Antibody substitutions at a charged site on a fungal DRBM domain

A protein surface that mixes acidic, basic and nonpolar groups poses a difficult problem: a binder must cover the nonpolar patches while compensating each charge that it withdraws from water. The site considered here, on a DRBM domain-containing protein from Hydnum rufescens UP504, spreads such a mixture across helices, strands and loops. All structures and binding effects described below are computed, and none has been measured.

The target sequence is: MSSSHPSVTKAGEHIRLLNKCLRRSKRELRWKEESIEVSAHQKSTRWQATAIVDGDPLGSGSGGQLKVAKDQAAREALIKLGIIEGPKCVTV

The starting binder, an antibody Fv, is: VH: QVQLLESGAELARPGASVKLSCKASGYTFPYNYIQWVRQRPGQGLEWIGAIKLSNGNARYSQKFKGKATLTADTSSSTASMQLSSLASEDSAVYYCARGRSAFAYWGQGTSVTVSS VL: DIQMTQSPSSLSASLGGKVTITCKANQDIKNYLAWYQHKPGKGPRLLIYYGDFPRSGISSRFSGSGSGRDYSFSISNLEPEDAATYYCLQSFKLPRTFGGGTKLEIK

Computed backbone of the complex, before any changes:
């Protein structure tokens, strides 16, 4: 199947789930957000984001848009919180 | 609002054991850690160990291995610490706290006094 | 184990003044550093985490700074309620380790 959706991430999906879970558990979510220029010729920008839950930096991500970076960071945080399953081979 | 309620004060003789409890109230996530910290009279805070409430996995400071045993009951959201073979140097206030990297919620402390 | 050297061990300061307390780790702790206030008869109170993030709801008079091995905590516009013992805690590696504490008296 088609499912084939396993590797597809919709923008904001993990951010919304993380916010929902943390609101229910009364945990504080904060973000560290940074941008960097990655191409001198094209002025292209990449974003870095870190999700900080109750003072614990649980996830990080990057992308060409801030929302993408934050969604990746939120996914990593959800895995560390045990809310969703990570890849089986992840060393991490 | 998350609250941590610790059990009451303990008076024990040398060689005895005591069991301290820490009940978390309010909404609890399956991925919670309870930390244990002590303060001996006139001294600073010392980390004893931590337990993950969801699976009972515990980690200890080397100084407290064999002295402290951490357990958890996830159905009641209660963590416990047993202190064994008590000696006078085990007299202290014992705190539980919730958090992994930063301990945002703390109990009120349980006094343990060991005397002959 | 990561050792935290906290300075000074005690200090006395006047109302309305400012104080700064430091913690130095014996290795890089990557901002995994928190500051706690502790008063007799109460559990410790988290003020600052991850180096310089203030906990929601604390007074803006409390601040943290630093990176790597060297961290500072400051209280401005001192009030009588600030008399307490203050501790740093590193959470980069196990075991967690506290600094030795700083007793602040307000005169």
């Amino acid at each position: 199947m088609s499912s084939s959706h396993p590797s597809v991430t919709k923008a904001g999906e993990h951010i919304r789930l993380l916010n929902k879970c943390l609101r229910r558990s009364k945990r504080e979510l904060r973000w560290k957000e940074e941008s960097i220029e990655v191409s001198a010729h094209q002025k292209s920008t990449r974003w870095q984001a870190t999700a900080i839950v109750d003072g614990d930096p649980l996830g990080s991500g990057s992308g060409g848009q801030l929302k993408v970076a934050k969604d990746q960071a939120a996914r990593e945080a959800l895995i560390k919180l045990g809310i969703i399953e990570g890849p089986k081979c992840v060393t991490v | 609002q998350v609250q941590l309620l610790e059990s009451g004060a303990e008076l024990a003789r040398p060689g005895a054991s005591v069991k301290l409890s820490c009940k978390a109230s309010g909404y609890t996530f399956p991925y919670n850690y309870i930390q244990w910290v002590r303060q001996r009279p006139g001294q600073g805070l010392e980390w004893i160990g931590a337990i993950k409430l969801s699976n009972g996995n515990a980690r200890y400071s080397q100084k407290f291995k064999g002295k402290a045993t951490l357990t958890a009951d996830t159905s009641s959201s209660t963590a416990s610490m047993q202190l064994s073979s008590l000696a006078s140097e085990d007299s202290a206030v014992y705190y539980c706290a919730r958090g992994r990297s930063a301990f945002a919620y703390w109990g009120q402390g349980t006094s343990v006094t060991v005397s002959s | 184990d990561i050792q935290m050297t906290q300075s000074p061990s005690s200090l006395s300061a006047s109302l309305g003044g400012k104080v700064t307390i430091t913690c130095k780790a014996n290795q890089d702790i990557k901002n995994y550093l928190a500051w706690y206030q502790h008063k007799p008869g109460k559990g410790p109170r988290l003020l600052i985490y991850y180096g310089d993030f203030p906990r929601s709801g604390i007074s803006s008079r409390f601040s943290g700074s630093g990176s790597g091995r060297d961290y500072s905590f400051s209280i401005s516009n001192l009030e009588p309620e600030d008399a307490a013992t203050y501790y740093c805690l590193q959470s980069f590696k196990l075991p967690r380790t506290f600094g030795g504490g700083t007793k602040l008296e307000i005169k």

Numbering runs sequentially along each chain, without an antibody scheme, and binder residues are labelled heavy or light. Initially, the first heavy-chain loop meets target Ser25, Arg27 and Leu81, the third meets Gly55 and Asp56, and the light chain covers Glu28, Arg30, Ice52 and Pro57. Each design is made from the best sequence so far, called the parent sequence.

The first design combines heavy Arg100Tyr with light Tyr32Trp/Tyr49Leu. Heavy Arg100 forms a salt bridge with target Asp56, light Tyr32 touches Pro57, and light Tyr49 hydrogen-bonds to Glu28 and Arg30. With these substitutions, the binder is predicted to grip the target worse. No reliable pose emerges, though lost polar contacts are a plausible cause.

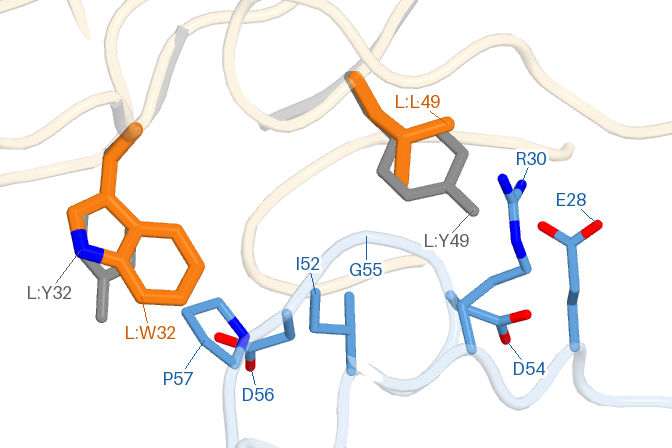
Light Tyr32Trp/Tyr49Leu is overlaid on the parent pose near target Glu28, Arg30 and Pro57, with old side chains gray, new ones orange and target residues blue. The close-ups each come from a single predicted structure, whose polar contacts are dashed; some don't hold up in repeat predictions, and the text doesn't count them.

Heavy Arg100Glu with light Phe53Glu/Leu94Ile replaces the partner of target Asp56, a ring lying against Arg30 and Ile52, and a leucine without lasting contacts. The target is expected to find this binder a looser partner. Its placement is uncertain, but glutamate could repel Asp56 or cover Ile52 poorly.

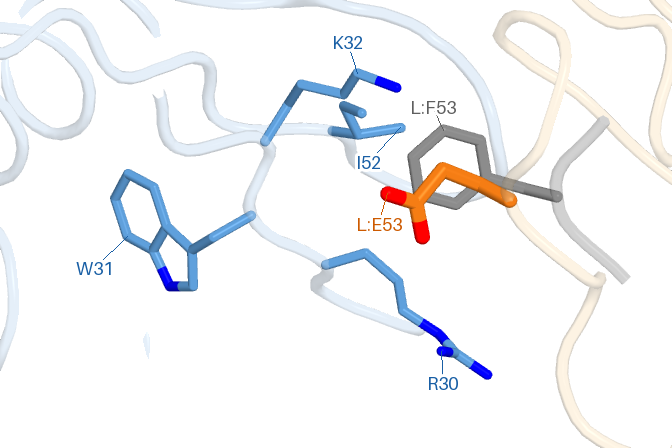
Light Phe53Glu is shown with target Arg30 and Ile52.

Heavy Tyr27Glu/Asn32Gly with light Tyr32Leu alters residues that touch target Ser25, Arg27 and Pro57, respectively. The prediction, in short, is worse binding. The complex cannot be modelled with confidence, and no single substitution can be blamed.

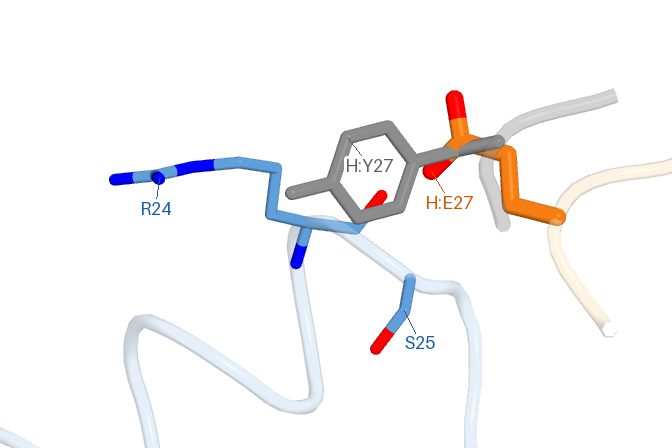
Heavy Tyr27Glu is shown with target Arg24 and Ser25.

Heavy Asn32Asp changes an amide that hydrogen-bonds to target Arg27. Predicted affinity increases greatly, and this design becomes the parent sequence. The aspartate forms a salt bridge with Arg27, while heavy Val2 and Arg98 gain contacts with target Lys26 and the Ser25 backbone. A negative charge of nearly unchanged shape probably suits Arg27, which also lies close to the positive heavy Arg98.

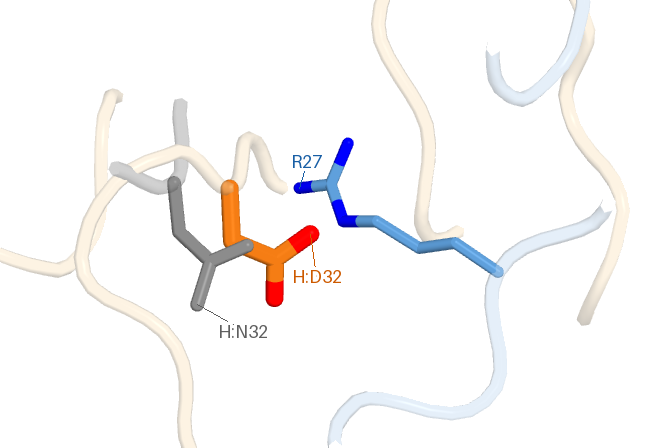
Heavy Asn32Asp is shown with target Arg27.

Heavy Arg100Leu with light Asn31Ser/Phe53Tyr changes residues that respectively rest on target Asp56, graze Lys32, and cover Arg30, Trp31, Lys32 and Ile52. One would expect this variant to bind more weakly than the parent sequence. The leucine backbone bonds to Asp56, but the serine has no stable partner and the tyrosine retains only Ile52. Reduced strand coverage may contribute.

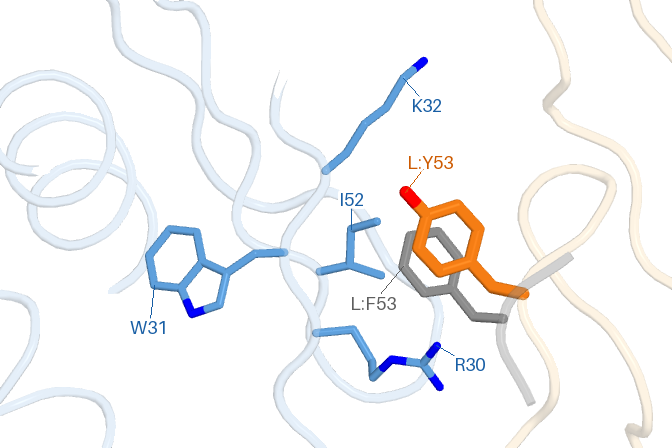
Light Phe53Tyr is shown with target Arg30, Trp31, Lys32 and Ile52.

Heavy Asp32Trp/Arg98Tyr replaces the salt-bridge partners of target Arg27 and Asp54. Computed binding is reduced. The tyrosine lies against Arg27 and hydrogen-bonds to it, whereas the tryptophan finds no lasting contact, apparently a poor exchange for the charge pairs.

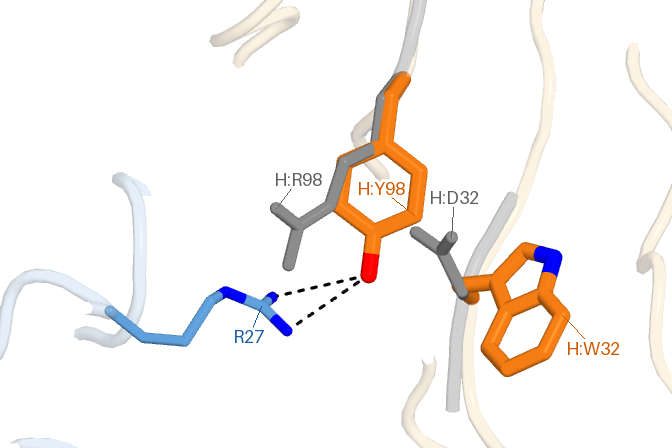
Heavy Asp32Trp/Arg98Tyr is shown near target Arg27, with the parent overlaid on the new pose.

Heavy Ala102Lys lengthens a residue that only brushes target Asp54 and Gly55. The modelled binder grips the target worse, even though the lysine forms salt bridges with Glu28 and Asp54. The contacts do not explain this, although removing water from a charged group can cost more than pairing returns.

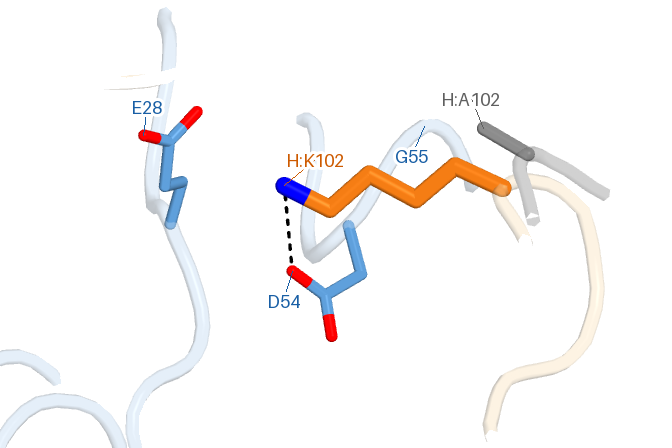
Heavy Ala102Lys is shown with target Glu28, Asp54 and Gly55.

Heavy Tyr31Gln replaces a residue that rests on target Leu81 and bonds through its backbone to Arg27. The target is predicted to find this a looser partner. Glutamine reaches Lys80 and Leu81, but a flexible amide may cover this helix end less effectively than a ring.

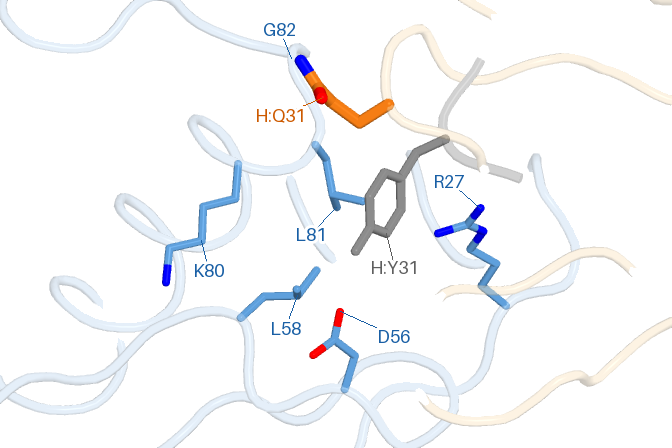
Heavy Tyr31Gln is shown with target Arg27, Lys80 and Leu81.

Heavy Tyr31Asp with light Pro54Met changes the same tyrosine and a proline whose backbone bonds to target Arg30. Worse binding is the prediction. Methionine preserves that bond, but the new aspartate scarcely reaches Lys80, and heavy Asp32 loses its salt bridge to Arg27, which suggests that the damage lies in the heavy loop.

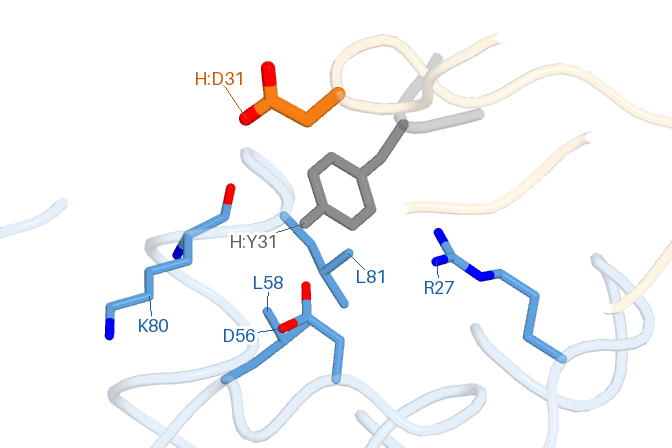
Heavy Tyr31Asp is shown with target Arg27, Lys80 and Leu81.

Heavy Arg100Lys accompanies light Tyr49Arg/Arg55Gln. Heavy Arg100 touches target Asp56, light Tyr49 engages Glu28, Arg30 and Gly55, and light Arg55 grazes Glu28. Predicted affinity decreases sharply, and no dependable pose remains. An arginine beside target Arg30 could be repelled, though its effect is not isolated.

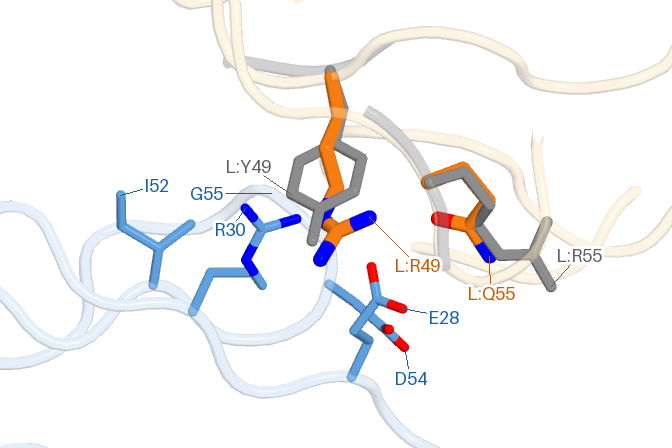
Light Tyr49Arg/Arg55Gln is overlaid on the parent pose near target Glu28 and Arg30.

Light Tyr50Gln/Phe53Tyr alters one ring on target Ile52 and Pro57 and another on Arg30, Trp31, Lys32 and Ile52. One would expect this variant to bind more tightly, and it becomes the parent sequence. Glutamine keeps Pro57, and tyrosine keeps all but Trp31. Heavy Phe29 gains target Leu22 and Leu81, and heavy Pro30 gains Gly82, so the benefit may reflect a resettling of the whole interface.

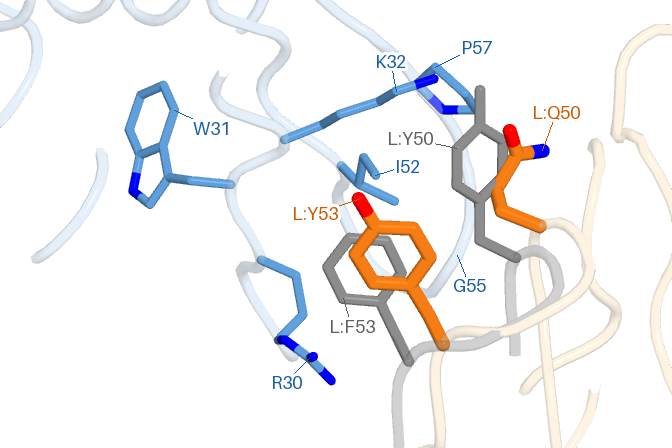
Light Tyr50Gln/Phe53Tyr is shown with target Arg30, Lys32, Ile52 and Pro57.

Heavy Arg100Leu/Tyr105Asn replaces an arginine now only grazing target Asp56 and a tyrosine hydrogen-bonded to Asp54. Computed binding improves, and both substitutions are carried forward. The asparagine has no steady partner, but the leucine backbone bonds to Asp56 and heavy Tyr31 settles against that aspartate, which may account for the gain. Both heavy Arg100Leu and light Phe53Tyr appeared in an earlier unfavorable design, so a combination says little about each member.

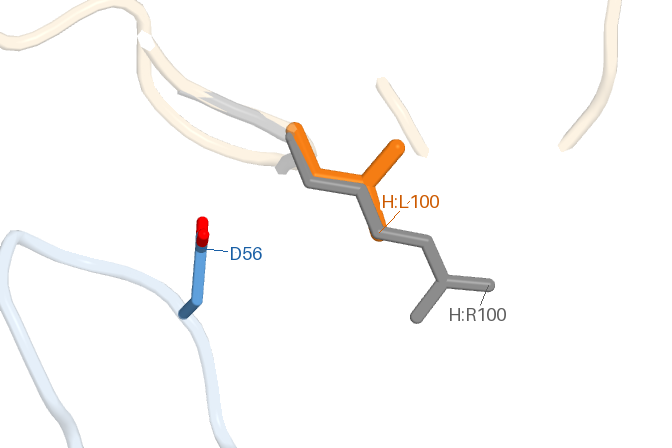
Heavy Arg100Leu is shown with target Asp56.

Heavy Phe29Ser/Pro30Ala changes a ring seated among target Leu22, Ser25, Arg27, Leu81 and Ile83, and a proline against Gly82. The binder is predicted to grip far worse. Serine retains only Leu81, alanine makes marginal contact, and heavy Tyr27 and Tyr31 lose hydrogen bonds. Both nonpolar burial and loop shape probably suffer.

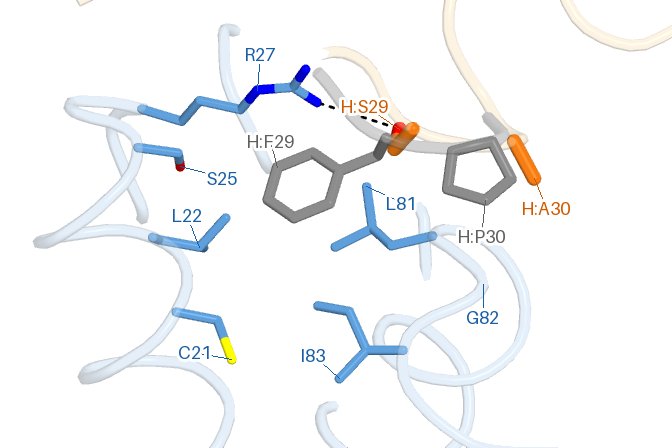
Heavy Phe29Ser/Pro30Ala is shown with target Leu22, Leu81, Gly82 and Ile83.

Heavy Thr28Ile/Ser101Asn with light Ser56Ala replaces a threonine that brushes target Arg27 and serines whose backbones bond to Asp56 and Glu28, respectively. The target is expected to find this a tighter partner, and it becomes the parent sequence. The contacts are unchanged and do not explain the gain.

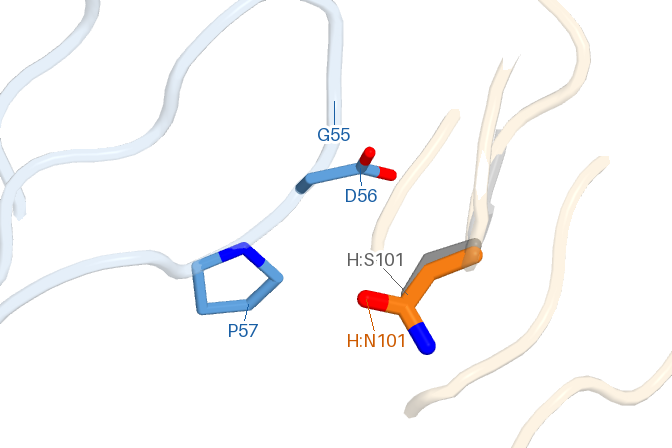
Heavy Ser101Asn is shown with target Gly55, Asp56 and Pro57.

Heavy Pro30Ser changes only the proline against target Gly82. The prediction is much worse binding. Serine bonds to the Leu81 backbone, but heavy Tyr31 loses its hydrogen bonds to Asp56 and Leu81, as it did when alanine occupied this position. Proline's restricted backbone probably holds its neighbor in place.

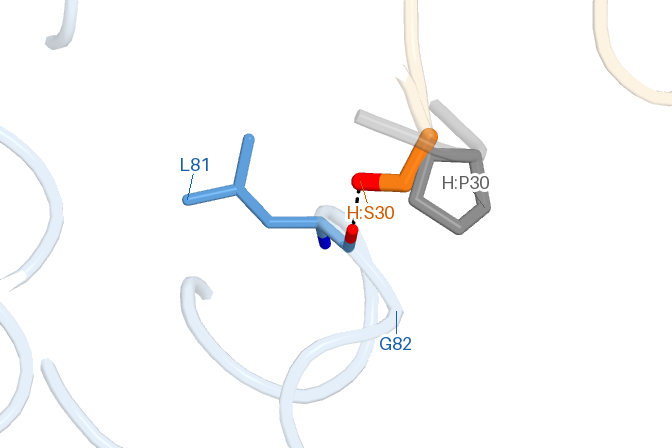
Heavy Pro30Ser is shown with target Leu81 and Gly82.

Heavy Tyr31Arg with light Ala56Pro replaces a tyrosine that bonds to target Asp56 and covers Leu58, Lys80 and Leu81, and an alanine whose backbone bonds to Glu28. Predicted affinity decreases. Arginine holds the helix end but gives up Asp56 and Leu58, while proline, lacking an amide hydrogen, loses the Glu28 bond. Either loss could matter.

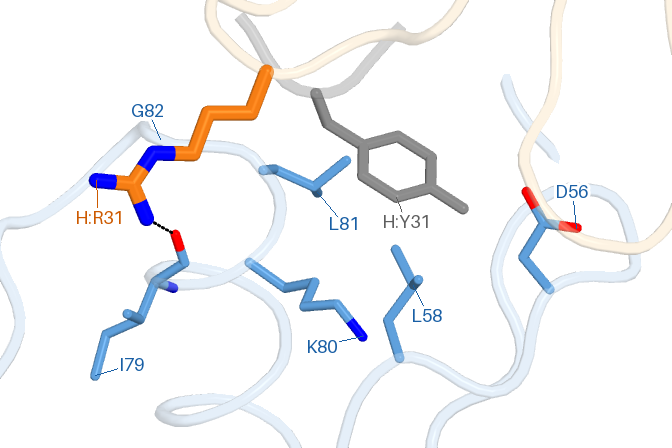
Heavy Tyr31Arg is shown with target Asp56, Leu58, Lys80 and Leu81.

Light Tyr53Ala shortens the side chain lying on target Arg30 and Ile52. One would expect this variant to bind more weakly. Alanine keeps only Arg30, and heavy Leu100 loses its bond to target Asp56. The ring is probably needed to reach Ile52.

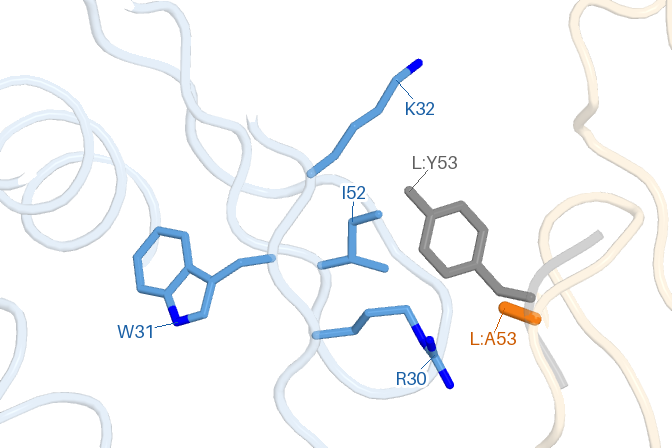
Light Tyr53Ala is shown with target Arg30 and Ile52.

Heavy Ala104Tyr with light Tyr49Gln changes an alanine against target Asp54 and a tyrosine that bonds to Glu28 and covers Ile52 and Gly55. Computed binding is greatly reduced. Without a trustworthy pose, crowding at Asp54 and loss of the tyrosine's contacts both remain possible causes.

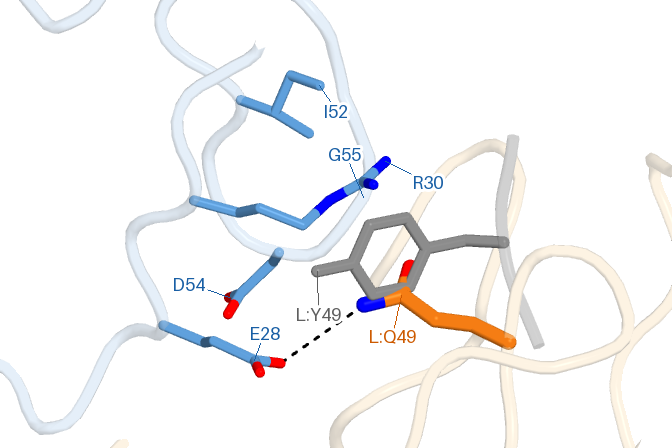
Light Tyr49Gln is shown with target Glu28, Ile52 and Gly55.

The best design overall carries heavy Thr28Ile/Asn32Asp/Arg100Leu/Ser101Asn/Tyr105Asn and light Tyr50Gln/Phe53Tyr/Ser56Ala. Its interface is confidently modelled, and its predicted binding is far better than that of the starting antibody.

Its sequence is: VH: QVQLLESGAELARPGASVKLSCKASGYIFPYDYIQWVRQRPGQGLEWIGAIKLSNGNARYSQKFKGKATLTADTSSSTASMQLSSLASEDSAVYYCARGLNAFANWGQGTSVTVSS VL: DIQMTQSPSSLSASLGGKVTITCKANQDIKNYLAWYQHKPGKGPRLLIYQGDYPRAGISSRFSGSGSGRDYSFSISNLEPEDAATYYCLQSFKLPRTFGGGTKLEIK

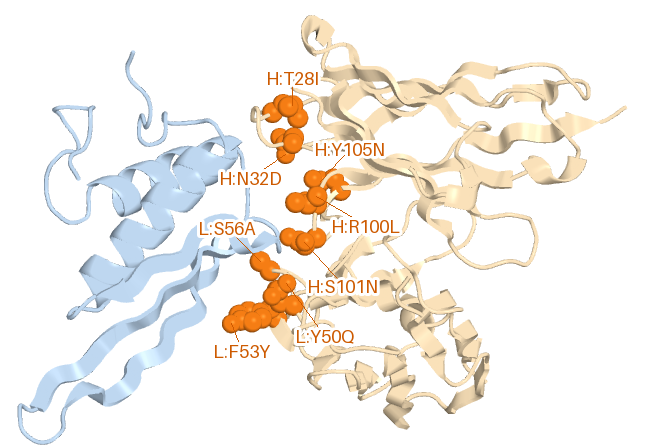
The final complex is shown with the target pale blue, the binder pale orange and the substituted side chains as orange spheres.

The predictions favor a binder that meets target Arg27 with aspartate at heavy position 32, the only gain traced to a single substitution. Beside it, they favor heavy Phe29 against the nonpolar patch of Leu22, Leu81 and Ile83, a rigid heavy Pro30, and heavy Tyr31 spanning target Asp56 and Leu81. Heavy positions 100 to 102 hold Asp56 through backbone hydrogen bonds and need no positive charge, while heavy Arg98 pairs with Asp54. Aromatic residues are favored at light positions 49 and 53, over target Glu28, Arg30 and Ile52, although light Tyr49 was never changed alone. The predictions disfavor trading away the rings at these positions, loosening the first heavy loop, or placing lysine at heavy position 102, even when the replacement offers a new hydrogen bond or salt bridge.